# Nanobody substitutions against a PAS domain-containing protein

The target was a PAS domain-containing protein from Nisaea.

Target sequence: MILGHYRADHKYQRVHRHACNRAEGLLAYWHASSKDGSIPDRNAFNPHALQKWLGFISVYKYVEKLDDFVNALEGTLITQITGQDWTGKLASDVDRRFGSTFLDDLHDIRVSRAPLMDHVKIYQKDYKSATRLLLPIANKGSQEVDQVFLGLFPDWS

Starting nanobody, numbered sequentially along the chain: QVQLQESGGGLVQAGGSLRLSCKASGIILKLYRTTWYRQAPGKERELVALIYRRGSTYTVDSVKGRFTISRDNVQNTVYLEMNNLKPEDTAVYYCNARLSRNSPDYWGQGTQVTVSS

The predicted pose of the binder on its target:
């Protein structure tokens, strides 16, 4: 009965092939940065390494006191896609705005320690959707997931 | 078969208190994000409070400090404790449960809350 958001399949997204290719490329980079099944270090996820995905990436950092995630870095295209700059806002703020399950999704990534790729609707663009990628990233040297990288690639381009 | 059944509504004078219950069958509410919405006549449905799977909660500013959402996992029930009620709180209150963005929502049929002055 537990439905896993893990393993969502987006093979039907033919009109968004460029978005799917970008998401798959970033996911492949995450896997290439993983050593022996470990969580990639944030040093491997720096702006220079992520150059071809910049703008489509936001970083959500876990805040233990709140049991929530703060947007520490907002990709400019994500601001355009969502219609709001989320810098400094919490994942729960996103949920209140859109009626989404984003905070729970981020916690699932922290616990599973595995990436998720799925397909989401963009509410302020009622007819549009995006490929979403959630990537667990570890604090340097700890293997604790302390942040999740969000890739958001609109199906319409 | 999934059912969410709201109860605990009714007529109350301003300043009074009510506790709404949302009892679920066919799902386990601790695996769901549960939200209370309300809809006054002629108005759009609005979010009032929610509780996440991990137990953290949110209430909108207009009811903050007066309304409290909670969950009893043994009874599979989510509550909305409403204190210091005001006439503007008059609405039909709905319970909603959602597992993920790509899953269907479940809705109760609603319970009427009427606050007289």

All structures and binding outcomes here were computed, and none was measured.

## Trial 1: R53H/N102R

In the nanobody's CDR2, Arg53 formed salt bridges with target Asp104 and Asp108, while Asn102 in CDR3 hydrogen-bonded to the backbone of target His119. With histidine and arginine in their places, the design was predicted to bind worse, and the starting sequence remained the parent. No reliable complex emerged. A short, mostly neutral histidine probably suited the aspartates poorly, but either substitution could have been responsible.

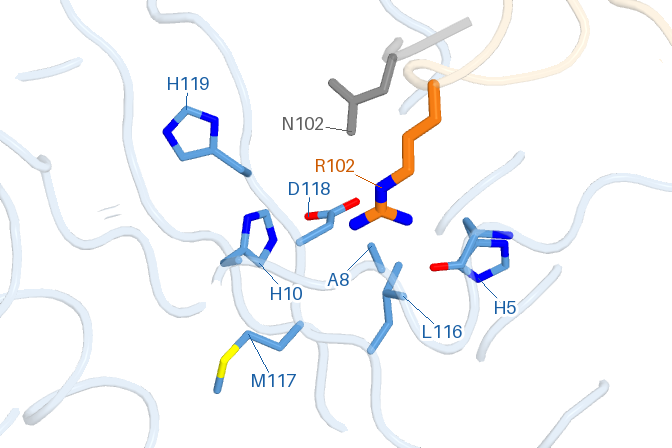
N102R overlaid on the parent's pose near target Asp118 and His119, with old side chains gray, new ones orange and target residues blue. Each close-up shows one of several predicted models, with close polar atoms joined by dashes; the text follows the consensus of the predictions, so the two can differ.

## Trial 2: Y58W

Tyr58 in CDR2 lay against Arg96 on a target helix. Tryptophan was predicted to improve binding, and this variant became the parent. The contact was still with Arg96, so the gain may have come from the broader indole ring, which offers a good surface for an arginine's chain and positive charge.

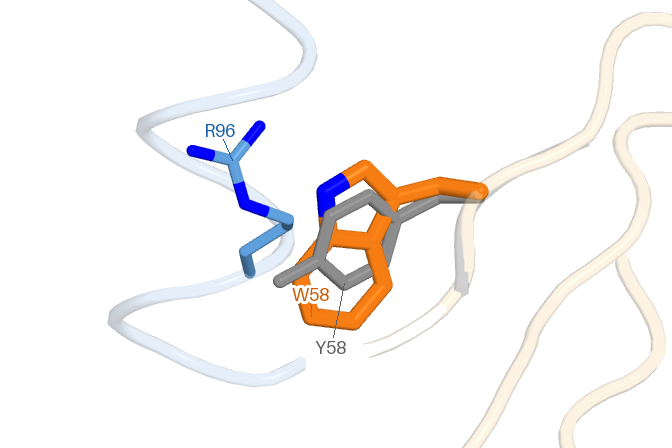
Y58W beside target Arg96.

## Trial 3: Y52H

Tyr52 in CDR2 rested against target Ser92, Asp95, Leu103 and Asp104, and hydrogen-bonded to Asp95. The histidine variant ranked far lower and was dropped. Its placement on the target was uncertain. Histidine is aromatic and can donate a hydrogen bond, but it was probably too short to fill the site and reach Asp95.

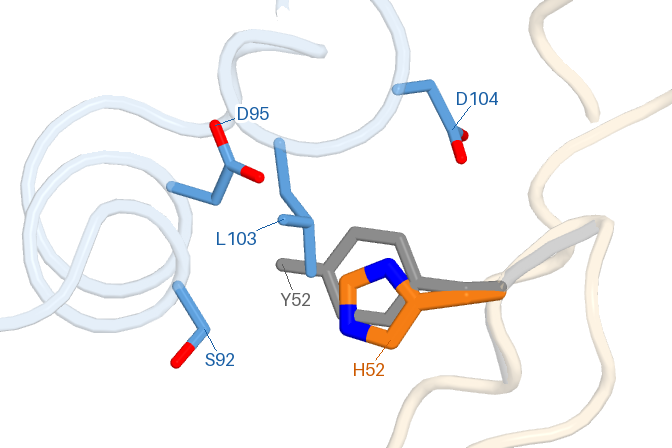
Y52H overlaid on the parent's pose, with target Ser92, Asp95, Leu103 and Asp104.

## Trial 4: R53K

Besides pairing with target Asp104 and Asp108, the nanobody's Arg53 hydrogen-bonded to the Asp104 backbone. With lysine, predicted affinity rose sharply, and R53K joined Y58W in the parent.

Lys53 kept the Asp108 salt bridge. It no longer paired with the charge of Asp104, but lay against that residue and hydrogen-bonded to it through its own backbone. In CDR3, Arg101 gained packing and a hydrogen bond with target Tyr123, and Asn102 bonded to the His119 backbone as it had at the start. The slimmer cation may have let the whole nanobody settle better.

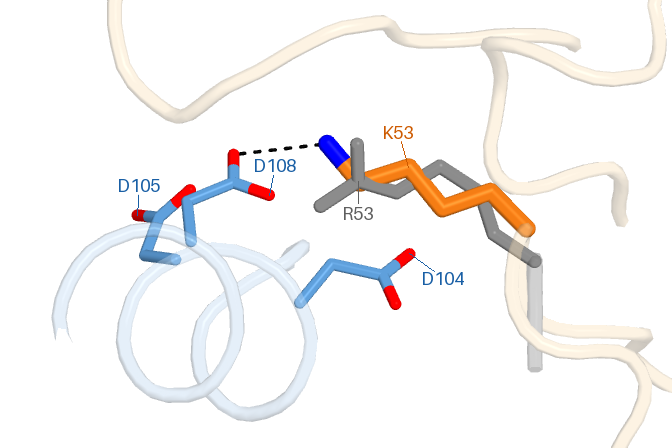
R53K with target Asp104, Asp105 and Asp108.

## Trial 5: Y52L

Leucine replaced the nanobody's Tyr52, which hydrogen-bonded to target Asp95 and also contacted Leu103 and Asp104. The substitution was predicted to impair binding severely and was not kept. The model gave no dependable pose. Leucine could offer Leu103 a hydrophobic neighbor, but it lacked both the flat ring and a donor for Asp95, which likely explained the loss.

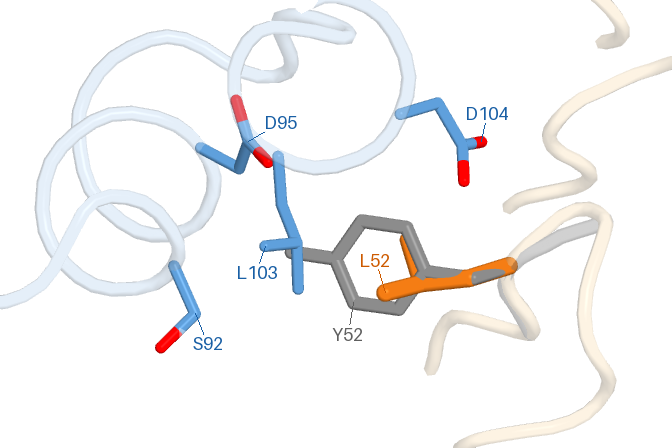
Y52L overlaid on the parent's pose among target Ser92, Asp95, Leu103 and Asp104.

## Trial 6: R33Y

Arg33 in CDR1 hydrogen-bonded to the backbone of the target loop at Gly99 and Ser100, and leaned on the adjacent Thr101. Tyrosine was predicted to bind much more weakly, so the parent stood. The complex could not be modelled with confidence. A rigid, bulky ring may have fitted badly where a flexible chain had followed the loop.

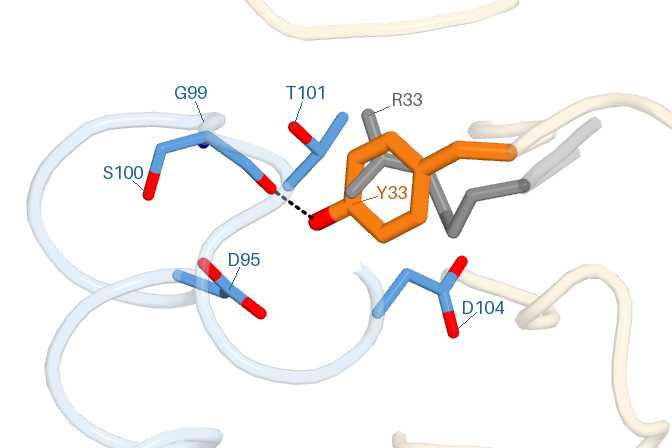
R33Y near target Gly99, Ser100 and Thr101.

## Trial 7: K53I/S100A

The nanobody's Lys53 supplied the salt bridge to target Asp108, whereas its Ser100, in CDR3, only grazed target Thr101 and Asp105. Changing them to isoleucine and alanine made predicted affinity fall steeply, and both were discarded. No trustworthy pose was found. Placing a branched hydrocarbon beside aspartates was a plausible cause, although the lost serine hydroxyl could also have mattered.

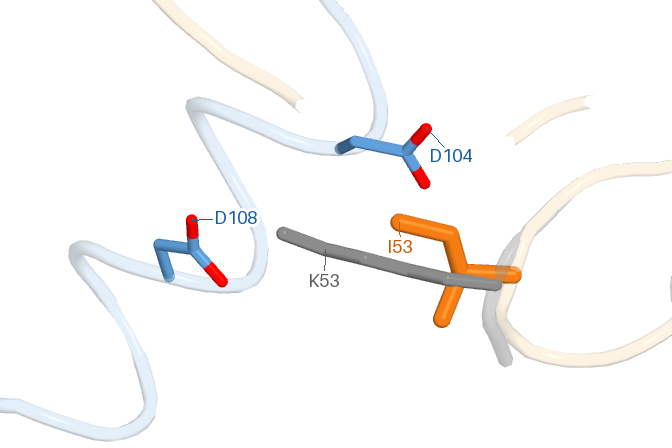
K53I with target Asp104 and Asp108.

## Trial 8: Y52H

Histidine again replaced the nanobody's Tyr52, the hydrogen-bond partner of target Asp95, this time in a parent carrying Lys53. The variant was predicted to bind far worse and was set aside. As before, its pose was unresolved, suggesting that the lysine next door could not compensate for the shorter ring.

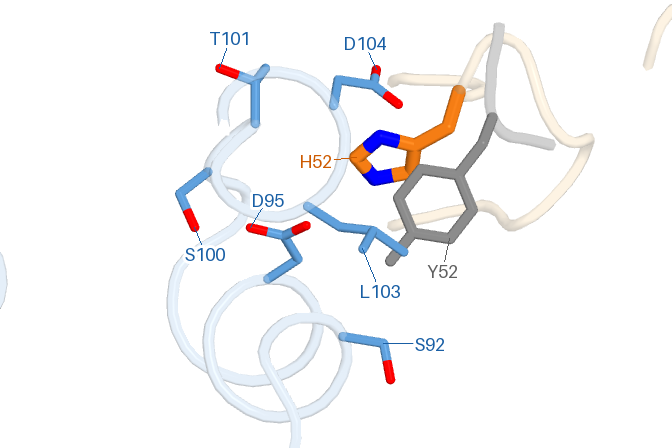
Y52H near target Ser92, Asp95, Leu103 and Asp104.

## Trial 9: Y52F

Phenylalanine removed only the hydroxyl with which the nanobody's Tyr52 bonded to target Asp95. This design ranked far lower, leaving the parent unchanged.

The ring still sat against Asp95, Leu103 and Asp104 and also touched Ser92, but the hydrogen bond was gone. Farther away, the nanobody's Arg101 lost contact with target Arg132. Since the ring's packing survived, the comparison pointed to the hydroxyl as an important part of what tyrosine provided.

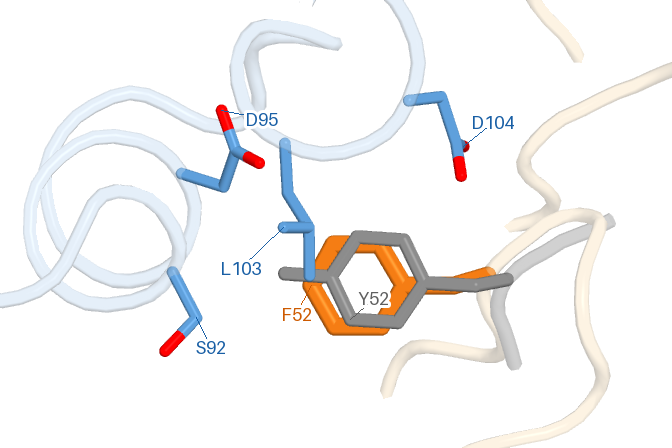
Y52F with target Ser92, Asp95, Leu103 and Asp104.

## Trial 10: Y52R/R101S

This trial changed the nanobody's Tyr52, at target Asp95, together with its Arg101. That arginine lay across target Val120, Tyr123 and Arg132, hydrogen-bonding to Tyr123 and the Lys121 backbone, while its own backbone bonded to Thr101. The pair was predicted to bind much more weakly and was not carried forward.

The nanobody adopted a different pose. Arg52 formed a salt bridge with Asp95 and hydrogen bonds to the target backbone at Asp95, Phe98 and Ser100. Ser101 bonded to Asp105 and touched Leu116. These attractive-looking contacts apparently could not replace the original arrangement, though the effects of the substitutions could not be separated.

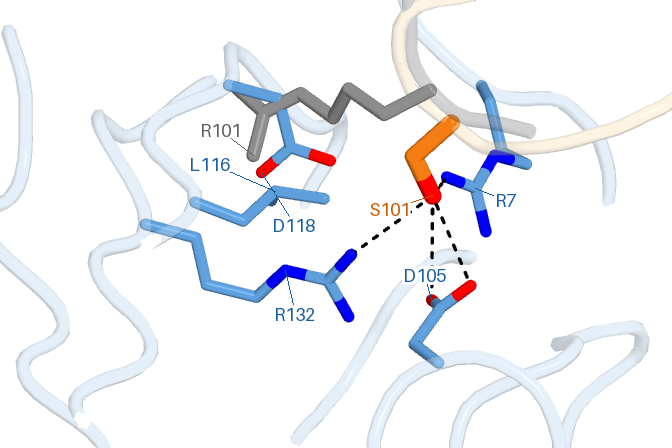
R101S with the parent overlaid on the new pose, near target Asp105, Leu116, Asp118 and Arg132.

## Trial 11: R101K

Lysine preserved the charge of the nanobody's Arg101, which reached target Val120, Lys121 and Tyr123 despite the nearby positive Arg132. Predicted affinity fell a long way, and arginine stayed.

The pose shifted, and Lys101 retained only the backbone hydrogen bond to target Thr101. A new bond from the nanobody's Arg54 to target His107 did not make up the difference. This site seemed to need arginine's flat, hydrogen-bonding guanidinium group, with charge alone being insufficient.

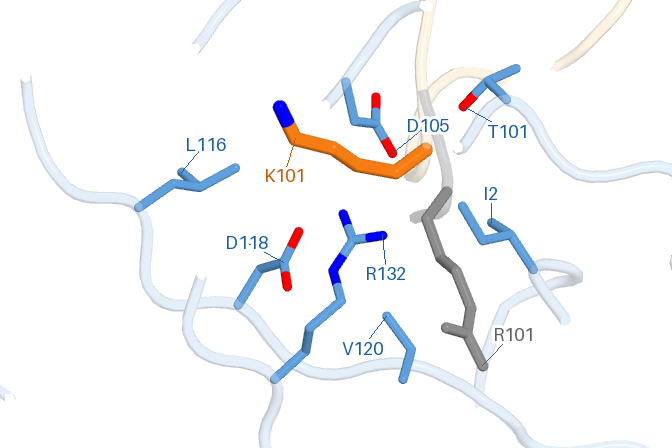
R101K with target Thr101, Val120 and Arg132 among the surrounding residues.

## Trial 12: R98S

Arg98 in CDR3 rested on target Thr101. Shortening it to serine was predicted to impair binding greatly, and the variant was dropped. Ser98 hardly reached Thr101. In addition, the nanobody lost the hydrogen bonds from the Lys53 backbone to target Asp104 and from Arg101 to target Tyr123. A long side chain here may have braced the wider interface.

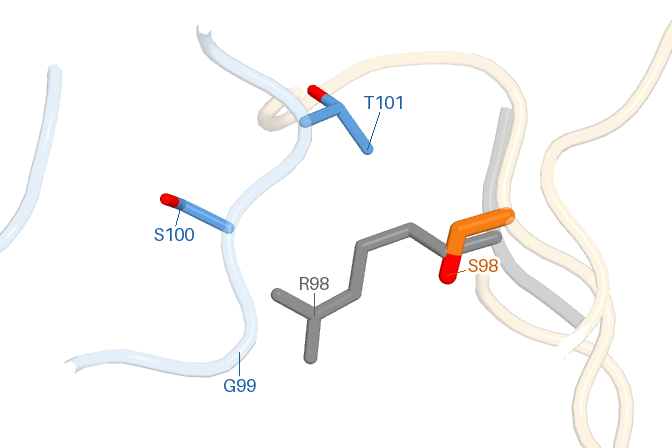
R98S near target Gly99, Ser100 and Thr101.

## Trial 13: S100G

The nanobody's Ser100 made only glancing contact with target Thr101 and Asp105. With glycine, the design ranked far below the parent, which was retained.

Gly100 still brushed Thr101, but the nanobody's Arg101 lost its hold on target Tyr123 and its Arg33 came away from Thr101. The small direct contact explained little. More likely, glycine's flexibility unsettled the CDR3 conformation that positioned Arg101.

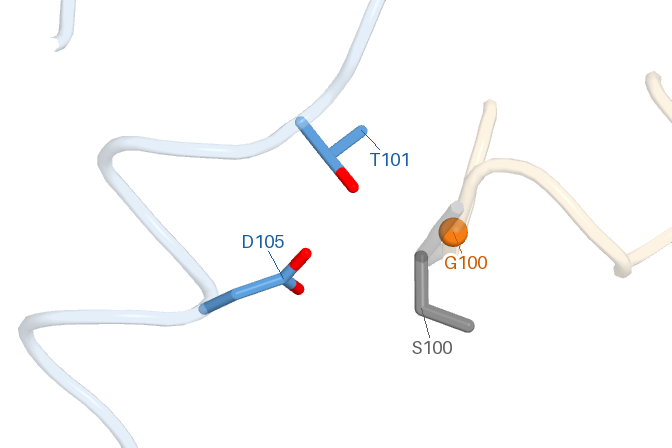
S100G with target Thr101 and Asp105.

## Trial 14: S100P

Proline, which restricts the backbone, replaced the same nanobody serine at the edge of target Thr101 and Asp105. Predicted binding was essentially unchanged, so the parent kept serine.

The pose shifted, bringing Pro100 against target Asp104. The nanobody's Arg98 gained a hydrogen bond to the Gly99 backbone, and its Arg101 gained a backbone bond to Asp105 and contact with Leu116 while leaving Val120. The Arg33 contact with Thr101 and the Lys53 backbone bond to Asp104 were lost. Gains and losses apparently balanced, consistent with loop shape mattering more here than the serine hydroxyl.

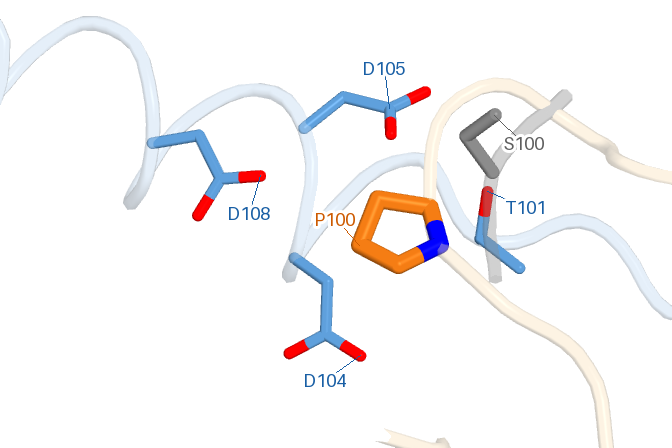
S100P with target Thr101, Asp104, Asp105 and Asp108.

## Trial 15: Y52F/R54H

Alongside the removal of the Tyr52 hydroxyl that bonded to target Asp95, histidine replaced Arg54 in CDR2. That arginine formed a salt bridge with target Asp67 and lay on His107, close to the positive Arg110. The combination was predicted to bind far worse and was discarded. No convincing pose resulted. Because Y52F alone had already caused a large predicted loss, the trial said little about position 54.

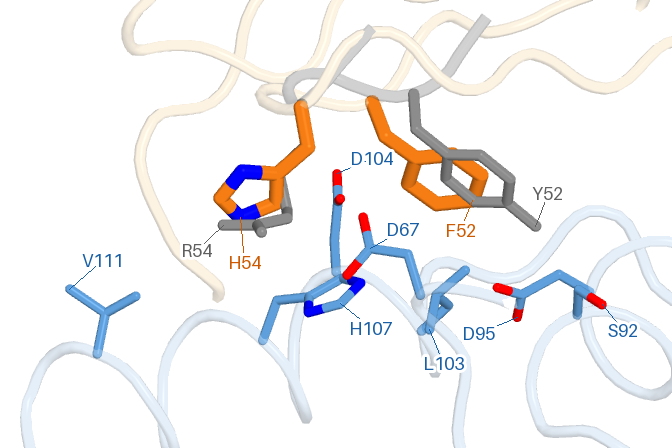
Y52F/R54H with target Asp67, Asp95 and His107 among the neighbors.

## Trial 16: R33M/R98K

The nanobody's Arg33 and Arg98 both touched target Thr101, and Arg33 also hydrogen-bonded to the target backbone at Gly99 and Ser100. With methionine and lysine, the design was predicted to bind more tightly and became the parent.

Met33 gave up those hydrogen bonds and nestled against target Ser100 and Thr101, while Lys98 maintained contact with Thr101. Slimmer, flexible chains may have fitted this patch better, or removing a positive charge may have eased repulsion within the nanobody. Neither substitution was tried alone, so the gain belonged to the pair.

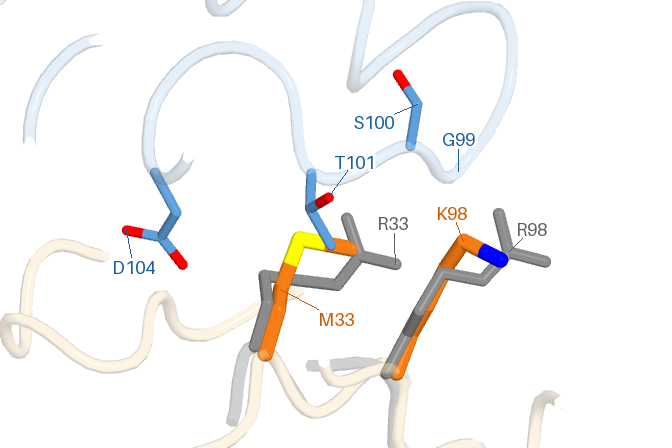
R33M/R98K with target Gly99, Ser100, Thr101 and Asp104.

## Trial 17: Y52L

In the new parent, the nanobody's Tyr52 still bonded to target Asp95 and contacted Leu103 and Asp104. Leucine made predicted affinity fall sharply and was not adopted. The pose was again uncertain, suggesting that the changes at positions 33 and 98 had not relieved the need for tyrosine.

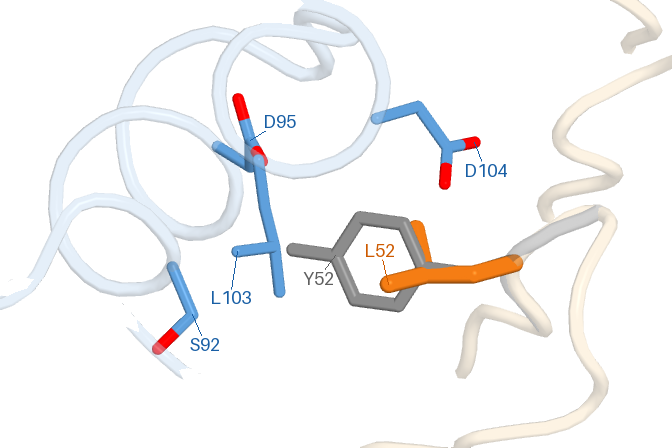
Y52L overlaid on the parent's pose beside target Ser92, Asp95, Leu103 and Asp104.

## The final design

The best design came from trial 16 and carried R33M/R53K/Y58W/R98K. It was predicted to bind far better than the starting nanobody, with a confidently modelled interface.

Final sequence: QVQLQESGGGLVQAGGSLRLSCKASGIILKLYMTTWYRQAPGKERELVALIYKRGSTWTVDSVKGRFTISRDNVQNTVYLEMNNLKPEDTAVYYCNAKLSRNSPDYWGQGTQVTVSS

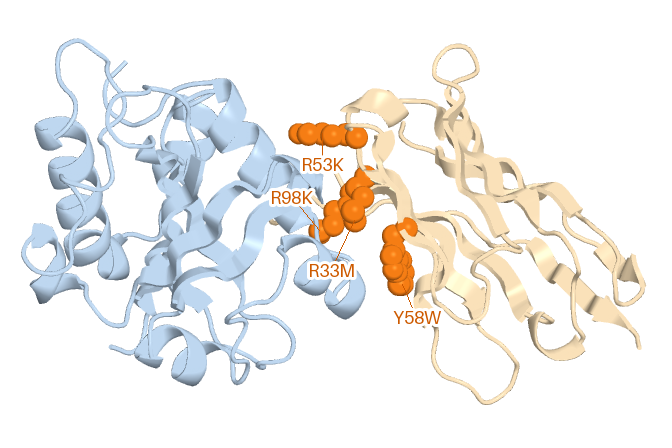
The final complex, with the target pale blue, the nanobody pale orange and side chains differing from the start as orange spheres.

## What the predictions favored

Along the target's helical surface, the predictions favored tyrosine at nanobody position 52, with its ring against Leu103 and its hydroxyl bonded to Asp95. Lysine was preferred at 53, facing Asp104 and Asp108, and tryptophan at 58, over Arg96. Around target Thr101, they favored long, flexible side chains, with Met33 and Lys98 as the best pair tried.

In CDR3, they favored arginine at 101 to reach target Val120, Lys121 and Tyr123, preceded by serine or proline at 100. The final interface also used nanobody Arg54 against target Asp67 and His107, and nanobody Asn102 against Asp118 and His119, though neither position was tested alone.

The predictions argued against every replacement tried for Tyr52, and against tyrosine at 33, serine at 98, glycine at 100 and lysine at 101. Histidine and isoleucine at 53 were also disfavored, but only as parts of pairs. Keeping the charge was no guarantee: exchanging arginine for lysine greatly raised predicted affinity at 53 and greatly lowered it at 101.